# Reading a series of nanobody mutations against a ribosomal subunit interface protein

The target was a bacterial ribosomal subunit interface protein, or possibly one domain of it.

Target sequence: MHIEVSTDNTIQGAEDVRRTVTEVLESKLAPLASRITRIEAHISDENADKGGAADKRCVLEARVRGREPVVVRHNDETVRSAIIEAGNKLRAALDREIGKLDDRN

Starting nanobody sequence: QVQLVESGGGLVQPGGSLRLSCAASGFTFSDYAMTWVRQAPGKGPEWIAVIVDTIPLTRTDSTKGRFTISRDNAKNTLYLQMTSLKPEDTALYYCAKYNYGGSGIDYRGPGTQVTVSS

Folding the sequences together gives this model.
């Protein structure tokens, strides 16, 4: 399972972010790793207005063998929380979609 | 009613460029992830790139650096800029709309043919 990570220029600590994404996704997606060829992650800061909470966004795309990619996104107050919750959404979507493929058998 | 209509295909020489367009109607375009897919005869579909909001994600190795997905939400239009075209890029190219949650494609256009030949 190959993971690519990108950040926009508003995110500090890109290497730490890349490490966090990789660790979180490898842990959450380990049972599905043989079905996933590639994951791309993009982390950004979508709302830095003084009147609102910081709004970190994590966008994930997973390429699954034999079907269209699955995409999810999640916004949260911290980069870590955005990554974790986007990872949870991705795992849930993949469990559903991979279950459909296995049931066609 | 959702409609996706591709244009900009045609015959082009190797090394050439094309810009494909996908006009969208019948849904709130900016709320949905969009993708370009190509289908060559005798081969399975190849998902070239996905765009979520305005963020382009993942290209295939075979098109890396040559194809760029983008969108103009004010014009309800998705684009694929293709450069350095090769005969291997010959295929039917279609755009597709994800469902709201991003778990799958729920609508596809009829496609536009791209043929790369000398």
């Amino acid at each position: 399972m190959h993971i690519e990570v990108s950040t926009d220029n508003t995110i500090q600590g890109a290497e730490d972010v890349r490490r966090t994404v990789t660790e979180v996704l490898e842990s959450k997606l380990a049972p599905l790793a043989s079905r996933i060829t590639r994951i791309e992650a993009h982390i950004s800061d979508e709302n830095a207005d003084k009147g609102g909470a910081a709004d970190k966004r994590c966008v994930l795309e997973a390429r699954v063998r034999g079907r269209e990619p699955v995409v999810v996104r999640h916004n949260d107050e911290t980069v870590r929380s955005a990554i974790i919750e986007a990872g949870n959404k991705l795992r849930a979507a993949l469990d559903r979609e991979i279950g459909k493929l296995d049931d066609r058998n | 009613q959702v409609q996706l209509v591709e244009s900009g295909g045609g015959l082009v020489q190797p090394g050439g460029s094309l810009r494909l367009s996908c006009a969208a109607s019948g849904f709130t375009f900016s709320d949905y992830a969009m993708t370009w897919v190509r289908q060559a005869p005798g081969k399975g579909p190849e998902w070239i790139a996905v765009i979520v909001d305005t963020i382009p994600l993942t290209r295939t190795d075979s098109t890396k650096g040559r194809f760029t997905i983008s969108r103009d939400n004010a014009k309800n239009t998705l684009y694929l800029q293709m450069t350095s075209l090769k005969p291997e890029d010959t295929a039917l190219y279609y755009c597709a709309k994800y469902n709201y949650g991003g778990s799958g494609i729920d609508y596809r256009g009829p496609g536009t043919q791209v043929t790369v030949s000398s």

Every structure here was predicted, and every binding outcome was computed from those structures rather than measured.

## 1. Candidate I55V+L57F

The I55V+L57F variant was predicted to bind far more strongly than the starting design. In the binder's CDR2 loop, Val55 rested against target His42, as isoleucine had. Phe57 kept leucine's partners, Glu40, Val59 and Glu61 on the target's strands. An aromatic ring may cover that surface more fully, although neither mutation was tested alone. Both were carried forward, making this candidate the reference, the design against which new mutations were judged.

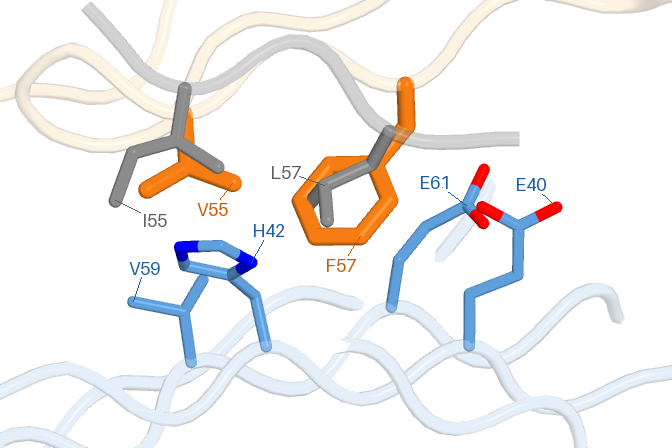
I55V+L57F beside target Glu40, His42, Val59 and Glu61, with old side chains in gray, new ones in orange and target residues in blue. Here and below, any dashes link polar atoms that lie close in one sampled model; the description keeps to bonds found in a majority of the models.

## 2. Candidate S103R

With S103R, the binder was expected to bind far less avidly. Ser103 in CDR3 had lain against the target's helical Glu97 and hydrogen-bonded to it, while its backbone bonded to target Arg67. Arginine only grazed Glu97, despite their opposite charges, and the backbone hydrogen bond between binder Gly102 and target Val71 disappeared. The long, positive side chain may have sat poorly near target Arg96 and displaced the loop. Ser103 stayed.

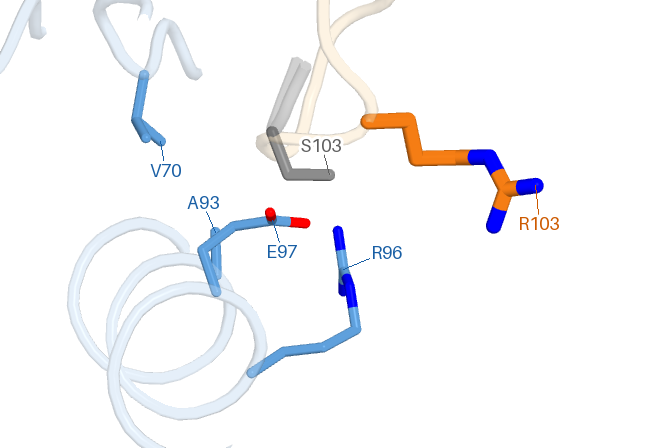
S103R with target Val70, Ala93, Arg96 and Glu97.

## 3. Candidate D53Q

In the modelled complex, D53Q was an affinity-reducing change. Asp53 in CDR2 had formed salt bridges with target Arg57 and Arg73. Glutamine still touched both and hydrogen-bonded to Arg57, but a neutral amide cannot pair with their charges, which probably explained the decline. The reference kept its aspartate.

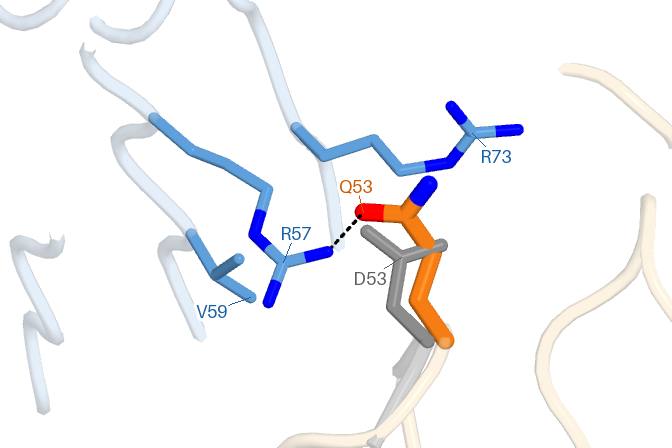
D53Q with target Arg57, Val59 and Arg73.

## 4. Candidate F57H+I105N

Computed binding for F57H+I105N was far weaker than that of the reference. Binder Phe57 had covered target Glu40, Val59 and Glu61, while Ile105 in CDR3 had met target Glu68 through packing and a backbone hydrogen bond. The variant could not be placed reliably on the target, so its contacts were unknown. Making two hydrophobic residues more polar plausibly cost packing, and neither mutation was kept.

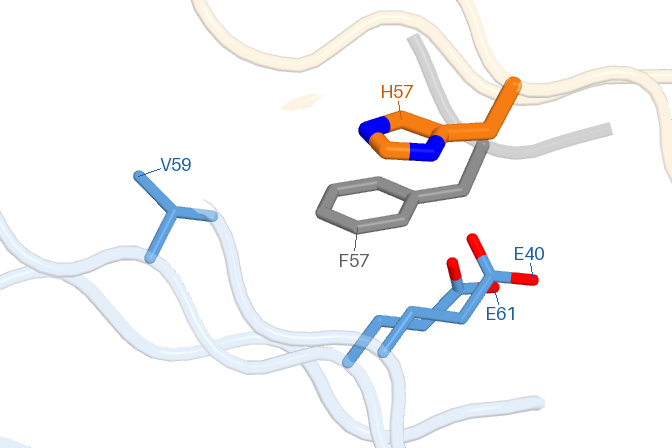
F57H with target Glu40, Val59 and Glu61.

## 5. Candidate D31W

With D31W, the binder was predicted to bind much as before. Asp31 in CDR1 had only brushed target Arg73. Trp31 hydrogen-bonded to that arginine through its backbone, an interaction that needs no particular side chain. The large ring apparently found nothing useful to cover, and the reference was unchanged.

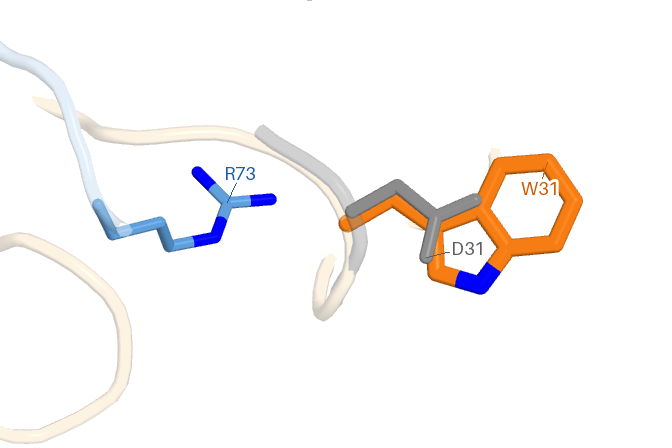
D31W with target Arg73.

## 6. Candidate V52D+D53E

The V52D+D53E pair sharply reduced predicted affinity. Binder Val52 had nestled against target Val59, Val71 and Arg73. Asp52 gained salt bridges to target Arg57 and Arg73 but lost Val71. Next door, binder Glu53 kept only the Arg57 bridge and came close to the like-charged target Glu46. The new charge pairs seemingly could not repay the lost hydrophobic contact and added repulsion, though the blame could not be divided. Both mutations were dropped.

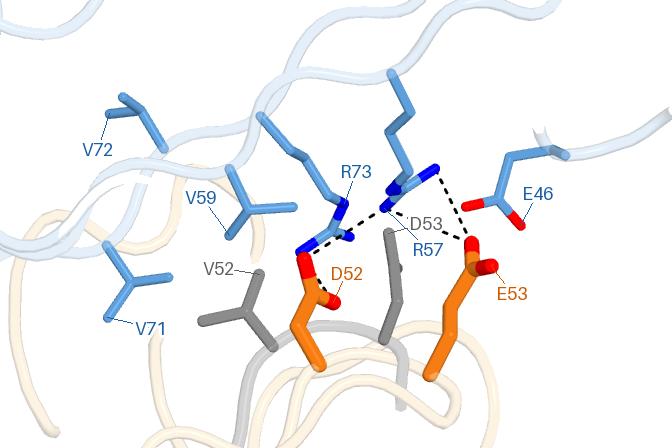
V52D+D53E with target Glu46, Arg57, Val59, Val71 and Arg73.

## 7. Candidate V50R

For V50R, modelled binding was far weaker than the reference's. Val50 in CDR2 had sat against target Glu61 and Val71, and with arginine no dependable arrangement of the complex emerged. A nearby glutamate might seem to invite a positive charge, but there was probably too little room for so long a side chain. Valine was retained.

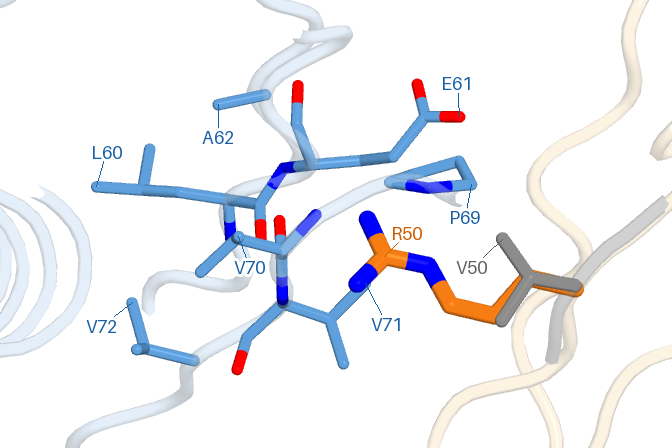
The V50R variant laid onto the earlier design's pose, with target residues including Glu61, Pro69 and Val71.

## 8. Candidate S30D+F57R

With S30D+F57R, the binder was expected to hold the target far less tightly. Ser30 in CDR1 had made no consistent contact, whereas binder Phe57 had spanned target Val59 and two glutamates. The complex was too uncertain to reveal new contacts. Loss of the ring seemed the likelier cause, but S30D could not be cleared, and the pair was set aside.

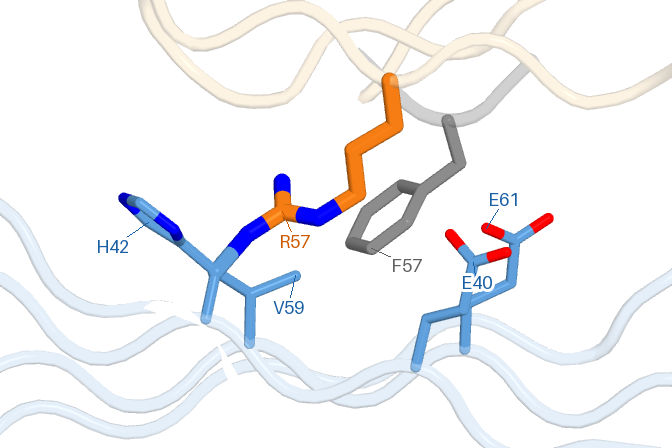
F57R with target Glu40, His42, Val59 and Glu61.

## 9. Candidate Y98W

Y98W was computed to be a strongly affinity-reducing change. Tyr98 in CDR3 had lain across target Glu68, Pro69 and Val71 and hydrogen-bonded to the Pro69 backbone. Tryptophan still touched Pro69 and Val71 but lost that bond and the Glu68 contact. Binder Gly102 also lost its backbone bond to target Val71. This suggested that tyrosine's shape and hydroxyl mattered beyond its aromatic character. Tyr98 remained.

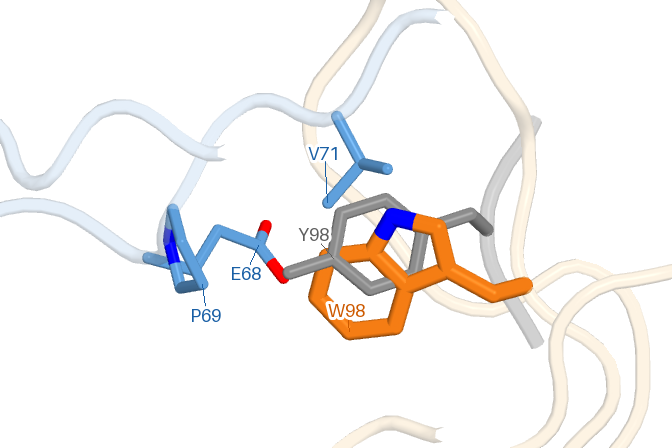
Y98W with target Glu68, Pro69 and Val71.

## 10. Candidate F57N+G102M

Predicted binding of F57N+G102M fell far below that of the reference. Asparagine removed the binder's ring from the patch around target Val59. Methionine added bulk where binder Gly102 had paired backbone to backbone with target Val71, a close approach that glycine may ease. Either could have done harm, and there was no trustworthy structure to help tell them apart. Neither was carried forward.

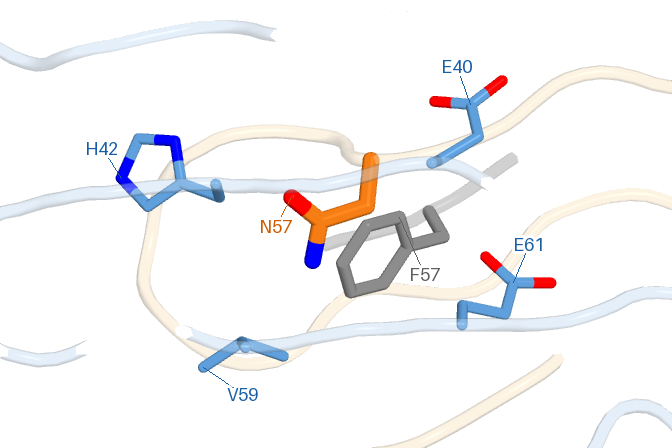
F57N with target Glu40, His42, Val59 and Glu61.

## 11. Candidate D53G+S103E

With D53G+S103E, the binder was modelled to bind about as avidly as before. Binder Gly53 gave up both salt bridges and scarcely reached target Arg73. Binder Glu103 kept the backbone bond to target Arg67, lay against target Ala93 and Glu97, and formed a salt bridge with target Arg96. However, it traded serine's hydrogen bond to Glu97 for a close approach of like charges. Gains on the helix may have offset losses on the strands. The reference stood.

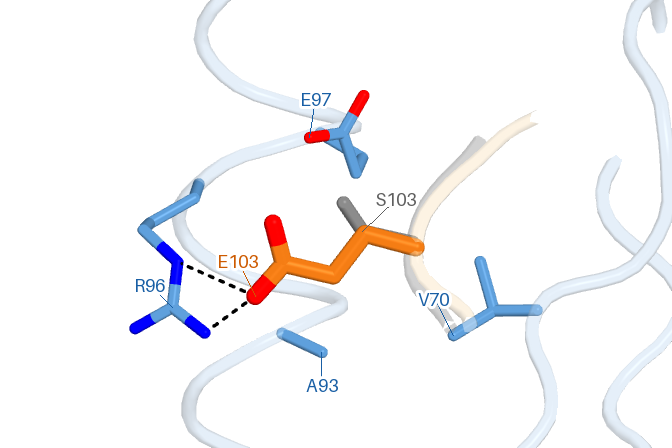
S103E with target Val70, Ala93, Arg96 and Glu97.

## 12. Candidate F57K+S103Q

Together, F57K+S103Q greatly lowered computed affinity. The mutations replaced the binder's ring over target Val59 and the serine that had bonded to target Glu97. The binder's placement became uncertain, leaving no new contacts to interpret. A flexible lysine may have been a poor substitute for a flat ring even beside two glutamates, though glutamine could also have contributed. Both were discarded.

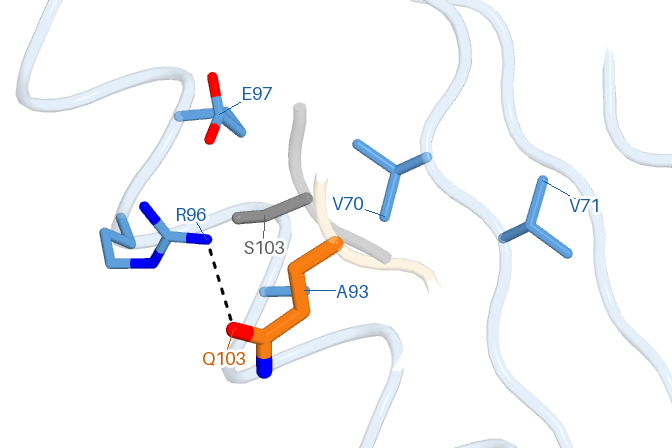
S103Q with target Val70, Val71, Ala93, Arg96 and Glu97.

## 13. Candidate V52L+F57H

The V52L+F57H variant was predicted to bind far more weakly than the reference. Binder Val52 and Phe57 had both touched target Val59, and their replacements yielded no convincing complex. Leucine may have crowded a space suited to valine, or the smaller, more polar histidine may have packed less well than phenylalanine. The reference kept both residues.

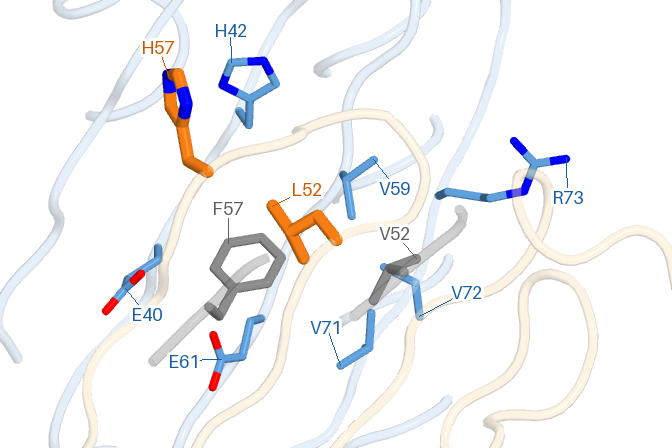
V52L+F57H with target Glu40, Val59, Glu61, Val71 and Arg73.

## 14. Candidate G104S

With G104S, the binder was expected to bind more avidly. Gly104 in CDR3 had only skimmed Arg67 and Glu68 in a target loop. Serine did likewise and also brushed target Glu97. Meanwhile, the binder's framework Trp47 exchanged contact with target Arg63 for Arg67 and Glu68, but that shift had also appeared in candidates that brought no gain. The contacts did not explain the improvement, although serine may have steadied the loop. This candidate became the reference.

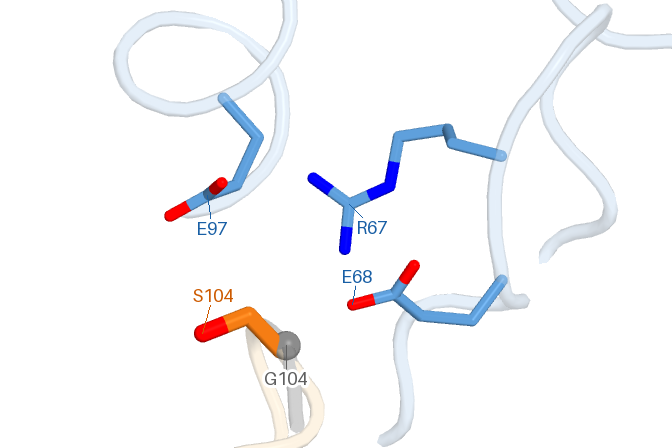
G104S with target Arg67, Glu68 and Glu97.

## 15. Candidate T58Y+I105F

Against the new reference, T58Y+I105F caused a large drop in modelled affinity. Binder Tyr58 preserved threonine's backbone hydrogen bond to target Arg63. Binder Phe105 still touched target Glu68 but lost isoleucine's backbone bond to it. Binder Tyr98 also stopped packing against target Pro69, and binder Gly102 lost its bond to target Val71. The added bulk may have pushed CDR3 out of position. Neither mutation was adopted.

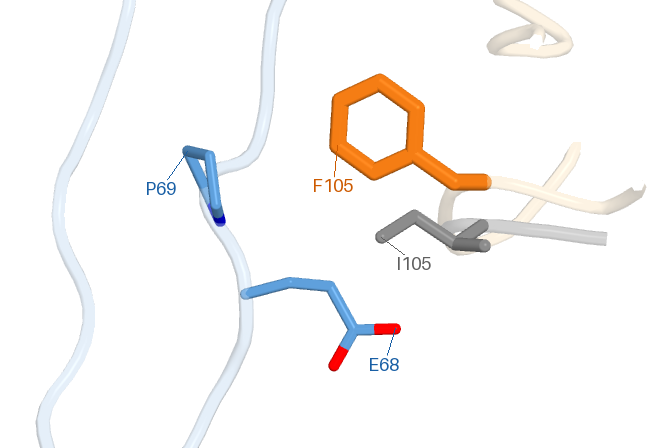
I105F with target Glu68 and Pro69.

## 16. Candidate T58S+Y98D

Computed binding for T58S+Y98D was far weaker than that of the reference. Binder Ser58 kept the backbone bond to target Arg63. Binder Asp98 lost all of tyrosine's packing and its hydrogen bond, and put a negative charge near target Glu68. The bond from binder Gly102 to target Val71 vanished again. These changes pointed toward Y98D without isolating it, and the pair was not kept.

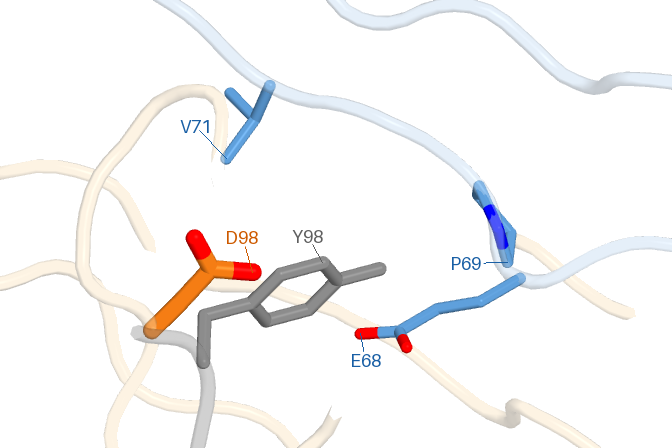
Y98D with target Glu68, Pro69 and Val71.

## What this target wants from a binder

The best design overall was candidate 14, carrying I55V+L57F+G104S. It had a confidently modelled interface and was predicted to bind far more strongly than the start.

Final sequence: QVQLVESGGGLVQPGGSLRLSCAASGFTFSDYAMTWVRQAPGKGPEWIAVIVDTVPFTRTDSTKGRFTISRDNAKNTLYLQMTSLKPEDTALYYCAKYNYGGSSIDYRGPGTQVTVSS

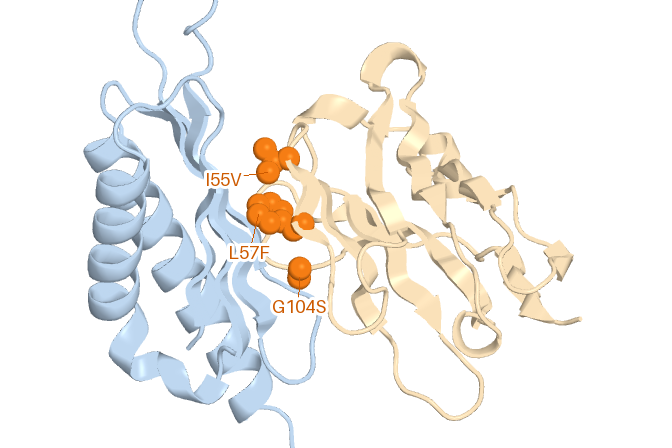
The whole final complex, with the target in pale blue, the binder in pale orange and the side chains changed by I55V+L57F+G104S as orange spheres.

On the target's strands, the predictions favored a largely hydrophobic CDR2, with Phe57 over target Glu40, Val59 and Glu61, and compact valines at binder positions 50, 52 and 55. Binder Asp53 supplied a short acidic side chain for target Arg57 and Arg73, although glycine was tolerated there alongside S103E.

In CDR3, they favored Tyr98 against target Pro69, Gly102 paired with the backbone of target Val71, Ser103 bonded to target Glu97, serine at position 104, and Ile105 against target Glu68. Binder Trp47 and Thr58 also made contacts, but the former was never varied and the latter never alone. Binder position 31 accepted either aspartate or tryptophan.

The predictions argued against arginine at binder positions 50 and 103, and against replacing Tyr98. Every candidate with a polar or charged residue at binder position 57 also fared far worse, though each carried a second mutation. Overall, they favored preserving close packing and the CDR3 backbone hydrogen bonds over adding a charge simply because an opposite one lay nearby.